# A nanobody against a MoaD/ThiS family protein

A binder that covers exposed hydrocarbon must also accommodate the charges and backbone groups beside it, which give up water as the surfaces meet. This site, on a MoaD/ThiS family protein from Desulfobacterales, posed that problem along a helical stretch and its flanking loops.

Target sequence: MSITVKTYLTMRQVMDNRAVFDVEFDRISIKNLLVELTLMFGPEFKSMVFEENTLNIGPHVRILVNGKHYGTLPDQLNTILTSDDEIGLFPPIAGG

Starting nanobody: EVQLVESGGGLVQAGGSLRLSCVASGINNNFDYAAWYRQPPGNERDWVATINGDRTRYADSVKGRFTVSRDNAKNTLYLQMNSLEPEDTATYYCWDLLLDIWGQGTLVTVSS

This is the structural model for those sequences.
Amino acid sequence: MSITVKTYLTMRQVMDNRAVFDVEFDRISIKNLLVELTLMFGPEFKSMVFEENTLNIGPHVRILVNGKHYGTLPDQLNTILTSDDEIGLFPPIAGG
Amino acid sequence: EVQLVESGGGLVQAGGSLRLSCVASGINNNFDYAAWYRQPPGNERDWVATINGDRTRYADSVKGRFTVSRDNAKNTLYLQMNSLEPEDTATYYCWDLLLDIWGQGTLVTVSS
């Protein structure tokens, strides 16, 4: 029972150069999944996703859930992911 | 200045146990979002274990042997390491997500 994580562009560089991997969770919100990934991959991943010294997602972070931007989902970051869901992680947009 | 201070490392024979501690100097810290990492000699720093509130997770290489925990009364994060193997030899670091700082590390050497 796992969620598939896909990493895009330079995001894979801070996630052990893995383009796709599974993480074992029964149910987890997008927000809590990002916290779990941060704890696993460390400060370089944190700097791509969270605003400094907070658990607030940065405004330029692009996260796709089953191909849809999380901001279009009714529950946004509170959306619960389950097994067979896919989350796509892109680095912040360069040039801003 | 706020620093993380790891302690409890040392020389131990294979099959032995150690308990590592991590405290934040200069503030009280609950370690609500924290992790243990290790850096084997000559290698990169590897993830070992995480704590996220009540949830703990472990790298496959340490599952069943290591336990991360915390003591709120002492504001201390722990890593209990059992059934140690020579491959566990490394400098161990704690990391707190919100503080976003590393400690100096504590060396664990496991002899065969």
């Amino acid at each position: 029972m796992s969620i598939t994580v896909k990493t895009y562009l330079t995001m894979r560089q801070v996630m052990d150069n893995r383009a796709v991997f599974d993480v074992e969770f029964d149910r987890i919100s997008i927000k809590n999944l990002l916290v779990e990934l941060t704890l696993m991959f460390g400060p370089e991943f944190k700097s791509m996703v969270f605003e400094e010294n907070t658990l607030n997602i940065g405004p330029h972070v692009r996260i796709l859930v089953n191909g849809k931007h999380y901001g279009t989902l009714p529950d946004q970051l509170n959306t619960i992911l389950t097994s067979d869901d896919e989350i796509g992680l892109f680095p912040p947009i360069a040039g801003g | 200045e706020v620093q993380l201070v790891e302690s409890g490392g040392g020389l131990v024979q294979a099959g032995g146990s150690l308990r590592l501690s991590c405290v934040a100097s200069g503030i009280n810290n609950n370690f609500d979002y924290a992790a243990w990492y290790r850096q084997p000699p000559g290698n990169e720093r590897d993830w070992v274990a995480t704590i996220n509130g009540d949830r703990t997770r472990y790298a496959d290489s340490v599952k069943g042997r290591f336990t991360v925990s915390r003591d709120n009364a002492k504001n201390t994060l722990y890593l209990q390491m059992n059934s140690l193997e020579p491959e566990d030899t490394a400098t161990y670091y704690c990391w707190d997500l919100l503080l976003d700082i590393w400690g100096q590390g504590t060396l664990v050497t496991v002899s065969s």

Every structure and outcome here was computed, and none was measured in a laboratory. Numbering runs sequentially along each chain, without an antibody scheme. All changes were made in the binder, and each mutant was compared with the parent sequence, the best design up to that point.

## Proline in place of Ala34, histidine in place of Leu97

Ala34 in CDR1 grazed the target's Leu39. Leu97 in CDR3 lay against target Thr38, Leu39, Lys46 and Leu55, its backbone hydrogen-bonded to Lys46. The changes rendered the binder far less potent in the prediction. No reliable pose emerged. Proline may have distorted the backbone, or histidine may have been too polar.

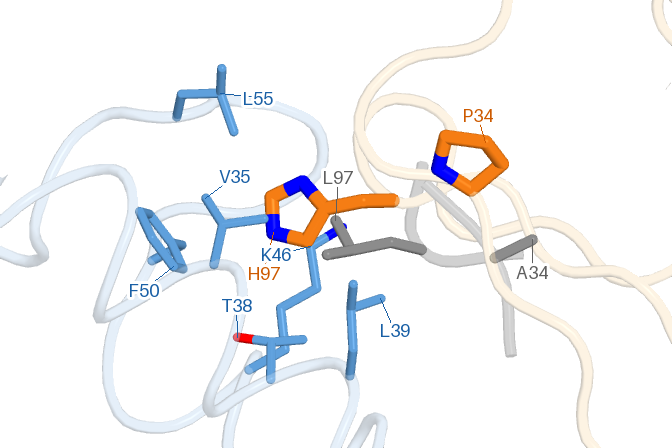
Pro34 and His97 near target Thr38, Leu39 and Lys46, with old side chains gray, new ones orange and target residues blue. The close-ups each come from a single predicted structure, whose polar contacts are dashed; the text goes by what most predictions agree on, which may be fewer bonds.

## Threonine in place of Leu99

Leu99 in CDR3 only brushed the target's Asn53. This change strengthened the predicted interaction and was carried forward. Thr99 made no lasting contact, and the binder's Asp100 lost its salt bridge to target Lys46, so the contacts did not explain the gain.

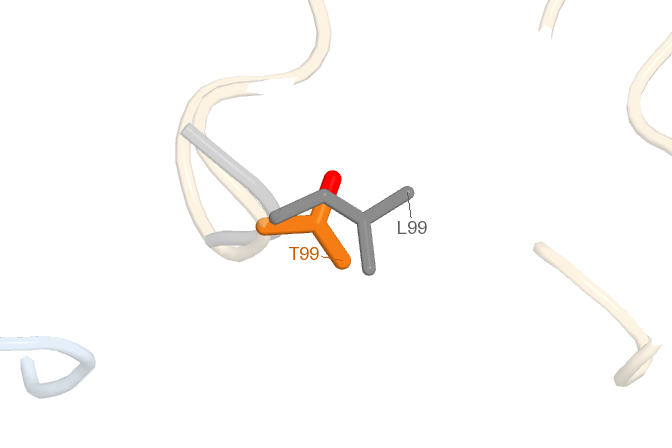
Threonine in place of Leu99, with no target residue close enough to draw.

## Histidine in place of Arg57, serine in place of Trp95

Arg57 in CDR2 hydrogen-bonded to the backbone of target Glu24 and rested on Phe25. Trp95 in CDR3 covered target Thr38, Leu39, Gly42 and Pro43. With both replaced, the modelled hold loosened greatly. No dependable pose was found, plausibly because both a long donor and a broad ring had gone.

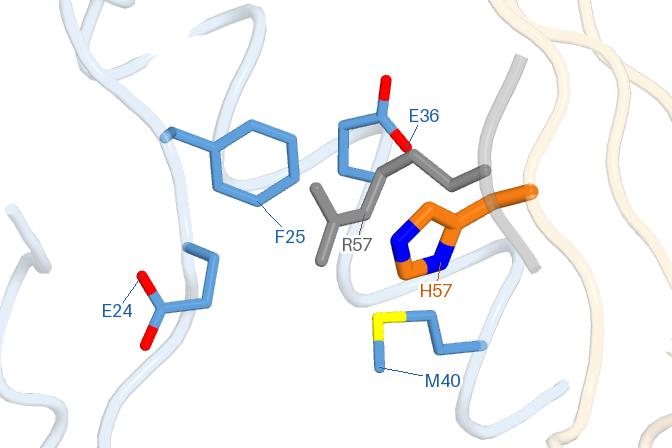
Histidine in place of Arg57, near target Glu24 and Phe25.

## Histidine in place of Tyr33, lysine in place of Arg57

Tyr33 in CDR1 touched the target's Val35 and Leu55, while Arg57 engaged its Glu24 and Phe25. The computed verdict was a gain, and both changes were kept. His33 met target Val35 and Leu39; Lys57 preserved arginine's contacts and added target Met40. The binder's Asn52 gained a hydrogen bond to target Asn32. Slimmer side chains may have allowed closer seating, though neither earned individual credit.

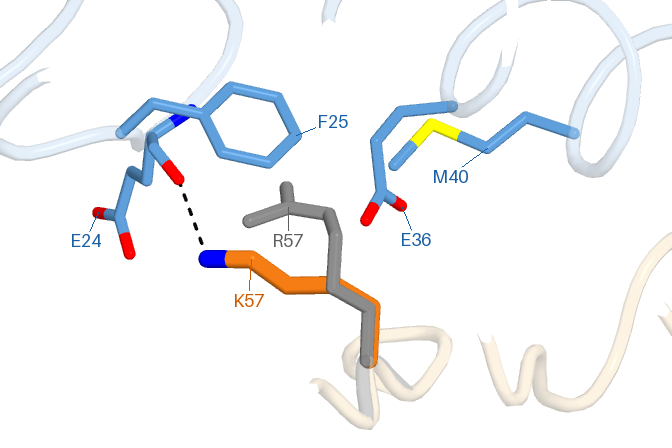
Lysine in place of Arg57, near target Glu24, Phe25 and Met40.

## Phenylalanine in place of Lys57, valine in place of Leu97

Lys57 bonded to the target's Glu24 backbone and touched Phe25 and Met40; Leu97 met target Thr38, Leu39 and Lys46. Introducing the pair sharply decreased predicted affinity. Val97 kept leucine's contacts, but Phe57 lay on target Phe25 and Glu36 with no hydrogen bond, and the binder's Asn52 lost its bond to target Asn32. The missing polar links probably contributed.

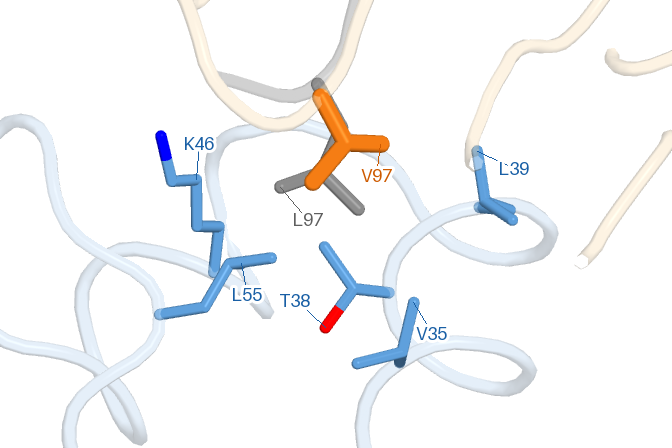
Valine in place of Leu97, near target Thr38, Leu39 and Lys46.

## Isoleucine in place of Phe31

Phe31 in CDR1 had no stable contact with the target. Isoleucine left the binder about as potent in the prediction, and the parent sequence stood. Ile31 likewise stayed clear, which probably explained the indifference, although the binder's Leu98 now touched target Asn53.

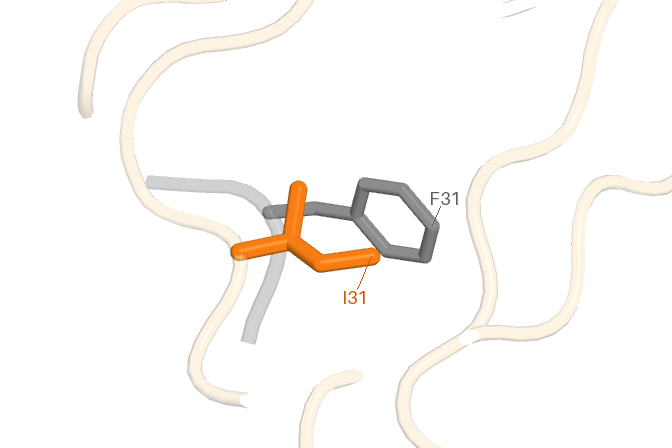
Isoleucine in place of Phe31, with no target residue within drawing range.

## Phenylalanine in place of Trp95, alanine in place of Leu98

Trp95 spanned the target's Thr38, Leu39, Gly42 and Pro43, and the backbone of neighboring CDR3 residue Leu98 bonded to target Lys46. These changes greatly weakened the computed interaction. Neither new residue held a contact, although the binder's Asp100 regained its salt bridge to target Lys46. A single ring may have been too small for this patch.

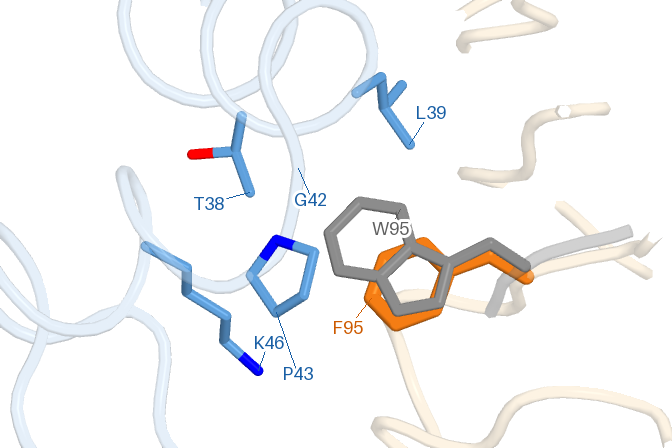
Phenylalanine in place of Trp95, near target Thr38, Leu39, Gly42 and Pro43.

## Leucine in place of Asn52, valine in place of Arg55

In CDR2, Asn52 hydrogen-bonded to target Asn32 and Glu36 and touched Leu39. Arg55 formed a salt bridge with target Glu36 and leaned on Phe25. With both replaced, the predicted grip slackened severely. Leu52 lay against target Asn32, Val35 and Glu36, while Val55 scarcely reached Phe25. The carboxylate had lost two polar partners, and a new bond from the binder's Thr50 apparently could not compensate.

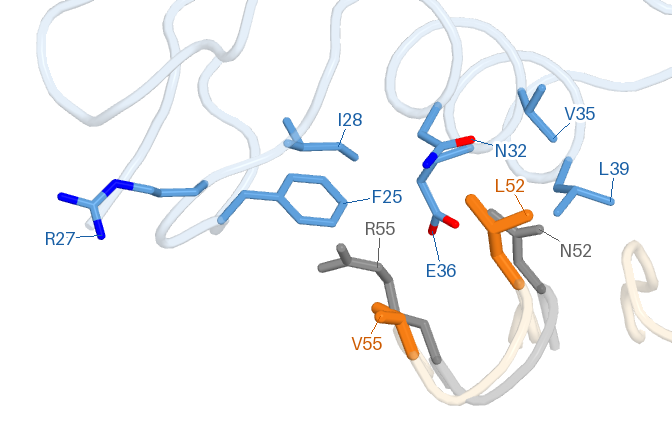
Leu52 and Val55 near target Phe25, Asn32 and Glu36.

## Glutamate in place of Leu97, valine in place of Leu98

Both leucines bonded through their backbones to target Lys46, and Leu97 also covered target Thr38 and Leu39. The computed result was a large loss. Both bonds survived and Val98 reached target Leu55, but Glu97 sat among target Val35, Thr38, Leu39 and Leu55. Dehydrating a charge there was probably costly.

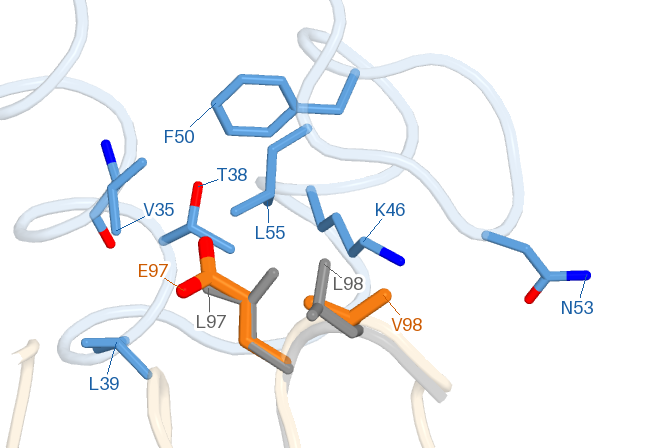
Glu97 and Val98 near target Val35, Leu39, Lys46 and Leu55.

## Leucine in place of Asn52

Here the amide bonding to target Asn32 and Glu36 was replaced alone. Introducing leucine decreased predicted affinity. Leu52 touched both residues and target Val35 but could not hydrogen-bond, a likely cause, and the binder's His33 slid from target Val35 and Leu39 to Leu55. The loss was milder than when valine also stood in place of Arg55, suggesting that the arginine mattered too.

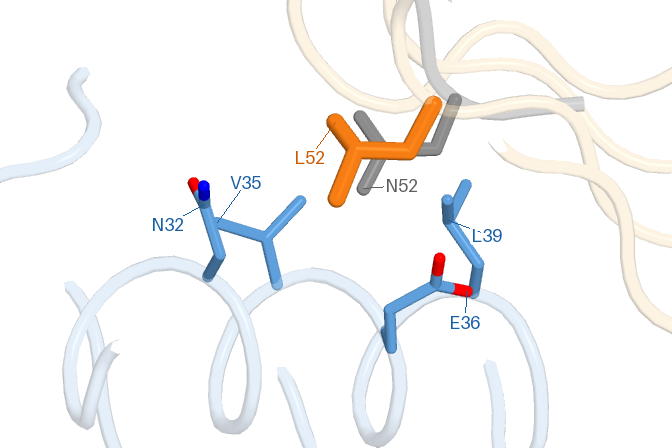
Leucine in place of Asn52, near target Asn32, Val35 and Glu36.

## Tyrosine in place of Trp95, tryptophan in place of Leu98

Trp95 covered the target from Thr38 to Pro43, and Leu98 bonded to target Lys46. The pair rendered the binder much less potent in the model. Tyr95 retained only target Pro43, while Trp98 met target Leu55 without the backbone bond. An indole at position 98 seemingly could not replace one at 95.

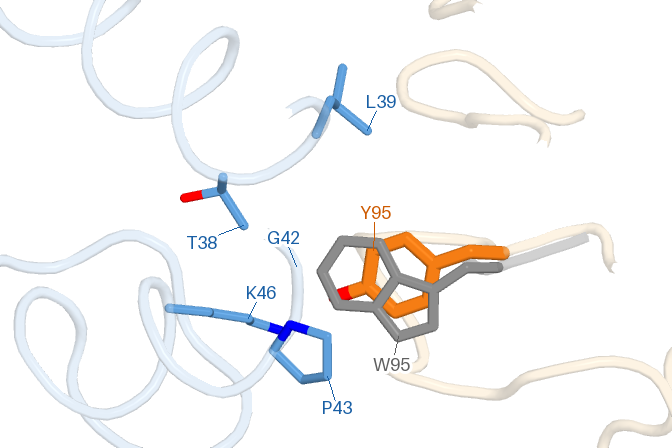
Tyrosine in place of Trp95, near target Leu39, Gly42 and Pro43.

## Leucine in place of Ala34, serine in place of Thr50

Ala34 grazed target Leu39, and Thr50 in CDR2 rested on target Leu39 and Met40. The changes strengthened the predicted interaction, and both entered the parent sequence. Leu34 still only skimmed target Leu39, Ser50 touched Leu39 alone, and the binder's Leu97 stopped packing against target Lys46. These contacts offered no clear explanation.

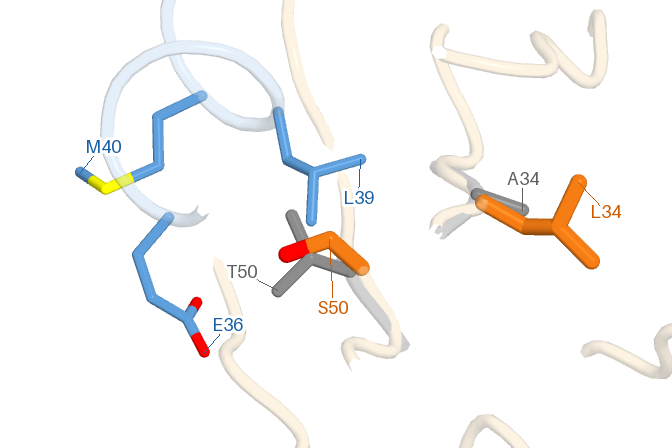
Leu34 and Ser50 near target Glu36, Leu39 and Met40.

## Glutamate in place of Ser50, lysine in place of Arg55

Ser50 touched target Leu39. Arg55 paired with target Glu36, lay on Phe25 and now bonded to the Arg27 backbone. With both changes present, the modelled hold loosened. Glu50 still met target Leu39 but brought a like charge near Glu36, and Lys55 held no steady contact. Repulsion and the lost salt bridge could each have contributed.

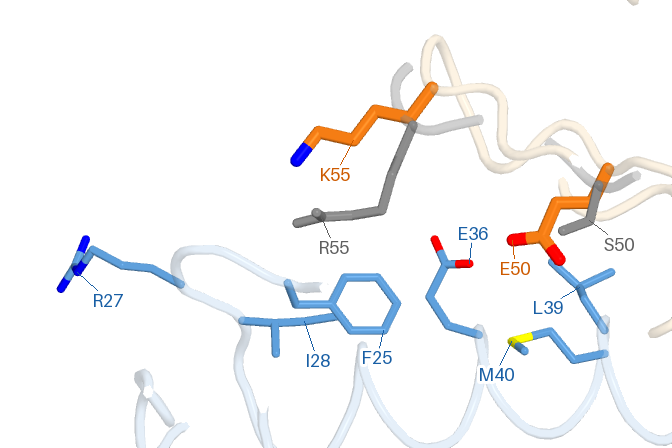
Glu50 and Lys55 near target Phe25, Arg27 and Glu36.

## Tyrosine in place of His33, phenylalanine in place of Lys57

In this parent sequence, His33 touched target Val35 and Leu55, and Lys57 engaged target Glu24 and Phe25. The computed verdict was a loss. Tyr33 matched histidine's contacts. Phe57 again met target Phe25 and Glu36 without the backbone bond, and the binder's Arg55 no longer packed on either, suggesting that the ring crowded it.

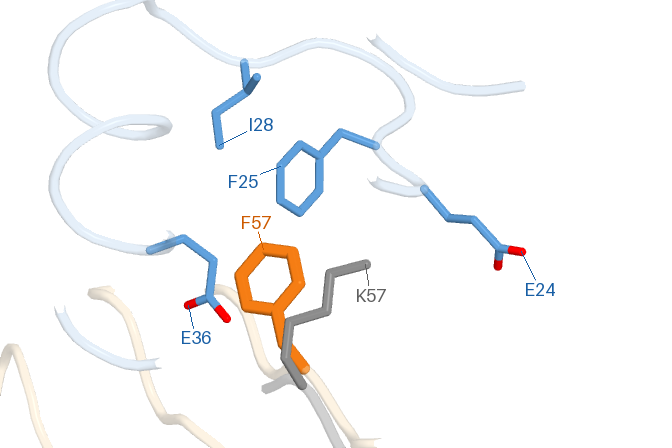
Phenylalanine in place of Lys57, near target Glu24, Phe25 and Glu36.

## Serine in place of Trp95, tryptophan in place of Asp100

Trp95 lay across the target's Thr38, Leu39, Gly42 and Pro43; Asp100 in CDR3 skimmed Pro43 and Lys46. Introducing the pair greatly decreased predicted affinity. Ser95 lost contact, and Trp100 covered only target Gly42 and Pro43. The binder's framework Tyr37 also lost its bonds to the target's Met40 and Gly42 backbone, so the relocated ring probably disturbed the fit.

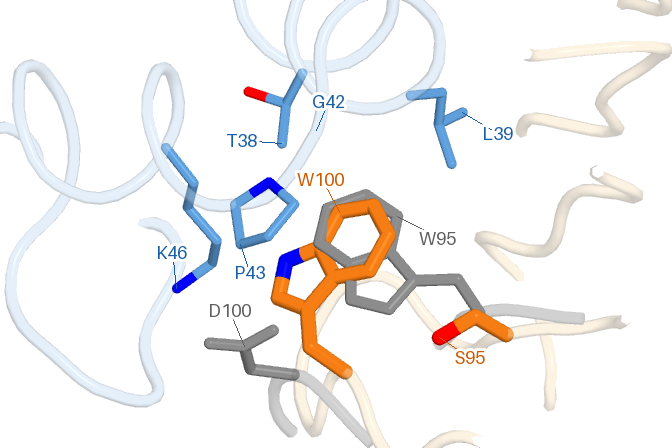
Ser95 and Trp100 near target Leu39, Gly42 and Pro43.

## Proline in place of Leu97, tyrosine in place of Leu98

Leu97 touched target Thr38 and Leu39, Leu98 touched Thr54, and both backbones bonded to target Lys46. The changes rendered the binder less potent in the prediction. Both bonds persisted and Tyr98 added target Leu55, but Pro97 lost Thr38 and the binder's Trp95 lost target Leu39. Thinner coverage of the helix was a plausible cause.

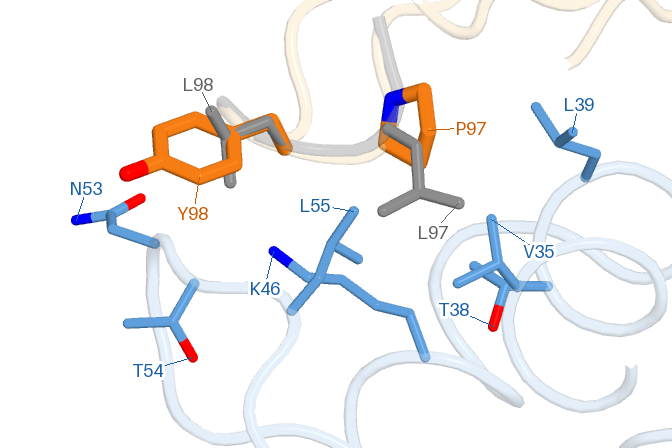
Pro97 and Tyr98 near target Thr38, Leu39, Lys46 and Leu55.

## Proline in place of Ala35, phenylalanine in place of Leu98

The binder's Ala35 in CDR1 brushed target Leu39, while Leu98 engaged target Lys46 and Thr54. Together the changes weakened the computed interaction. Pro35 packed on target Leu39, and Phe98 traded Thr54 for Leu55. However, the binder's His33 lost target Val35, and its Asn52 lost target Asn32 and Leu39, perhaps because proline shifted the neighboring strands.

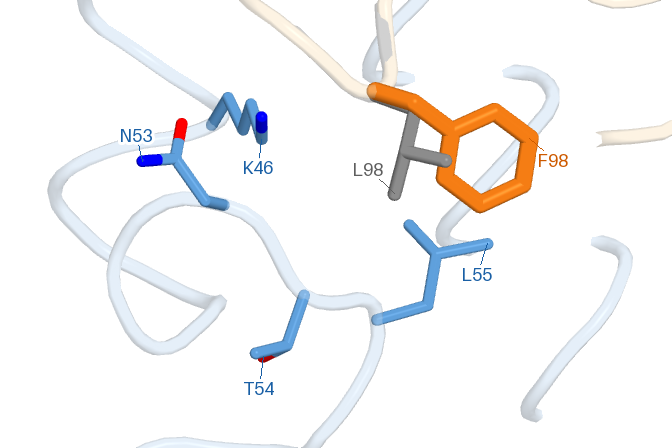
Phenylalanine in place of Leu98, near target Lys46, Thr54 and Leu55.

## What the predictions favored

The best design carried His33, Leu34, Ser50, Lys57 and Thr99. It was predicted to bind far better than the starting nanobody, with a confidently modelled interface.

Final sequence: EVQLVESGGGLVQAGGSLRLSCVASGINNNFDHLAWYRQPPGNERDWVASINGDRTKYADSVKGRFTVSRDNAKNTLYLQMNSLEPEDTATYYCWDLLTDIWGQGTLVTVSS

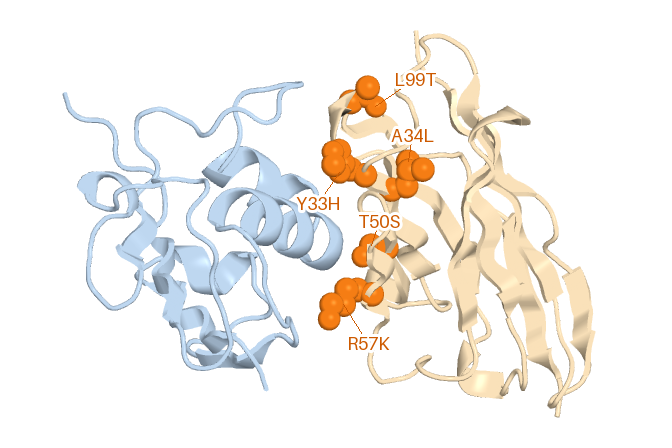
The final complex, with the target pale blue, the binder pale orange and changed side chains as orange spheres.

The predictions favored a nonpolar center, with binder Trp95 and Leu97 over target Thr38 and Leu39, His33 against target Val35, and a small residue at binder position 50. The unchanged framework contributed Trp47 on target Met40, Trp102 on target Pro43, and Tyr37 bonded to the helix backbone.

Around that center they favored hydrogen-bond donors: binder Asn52 for target Asn32 and Glu36, binder Arg55 for the same carboxylate, and a long basic side chain at binder position 57 for the target's Glu24 backbone. Target Lys46 was met by the binder's backbone at 97 and 98, and a salt bridge to it appeared dispensable.

They disfavored leucine at binder position 52. Mutants with smaller residues at 95, acids at 50 or 97, phenylalanine at 57, or proline at 34, 35 or 97 also fared worse, though always with a second change that could share the blame.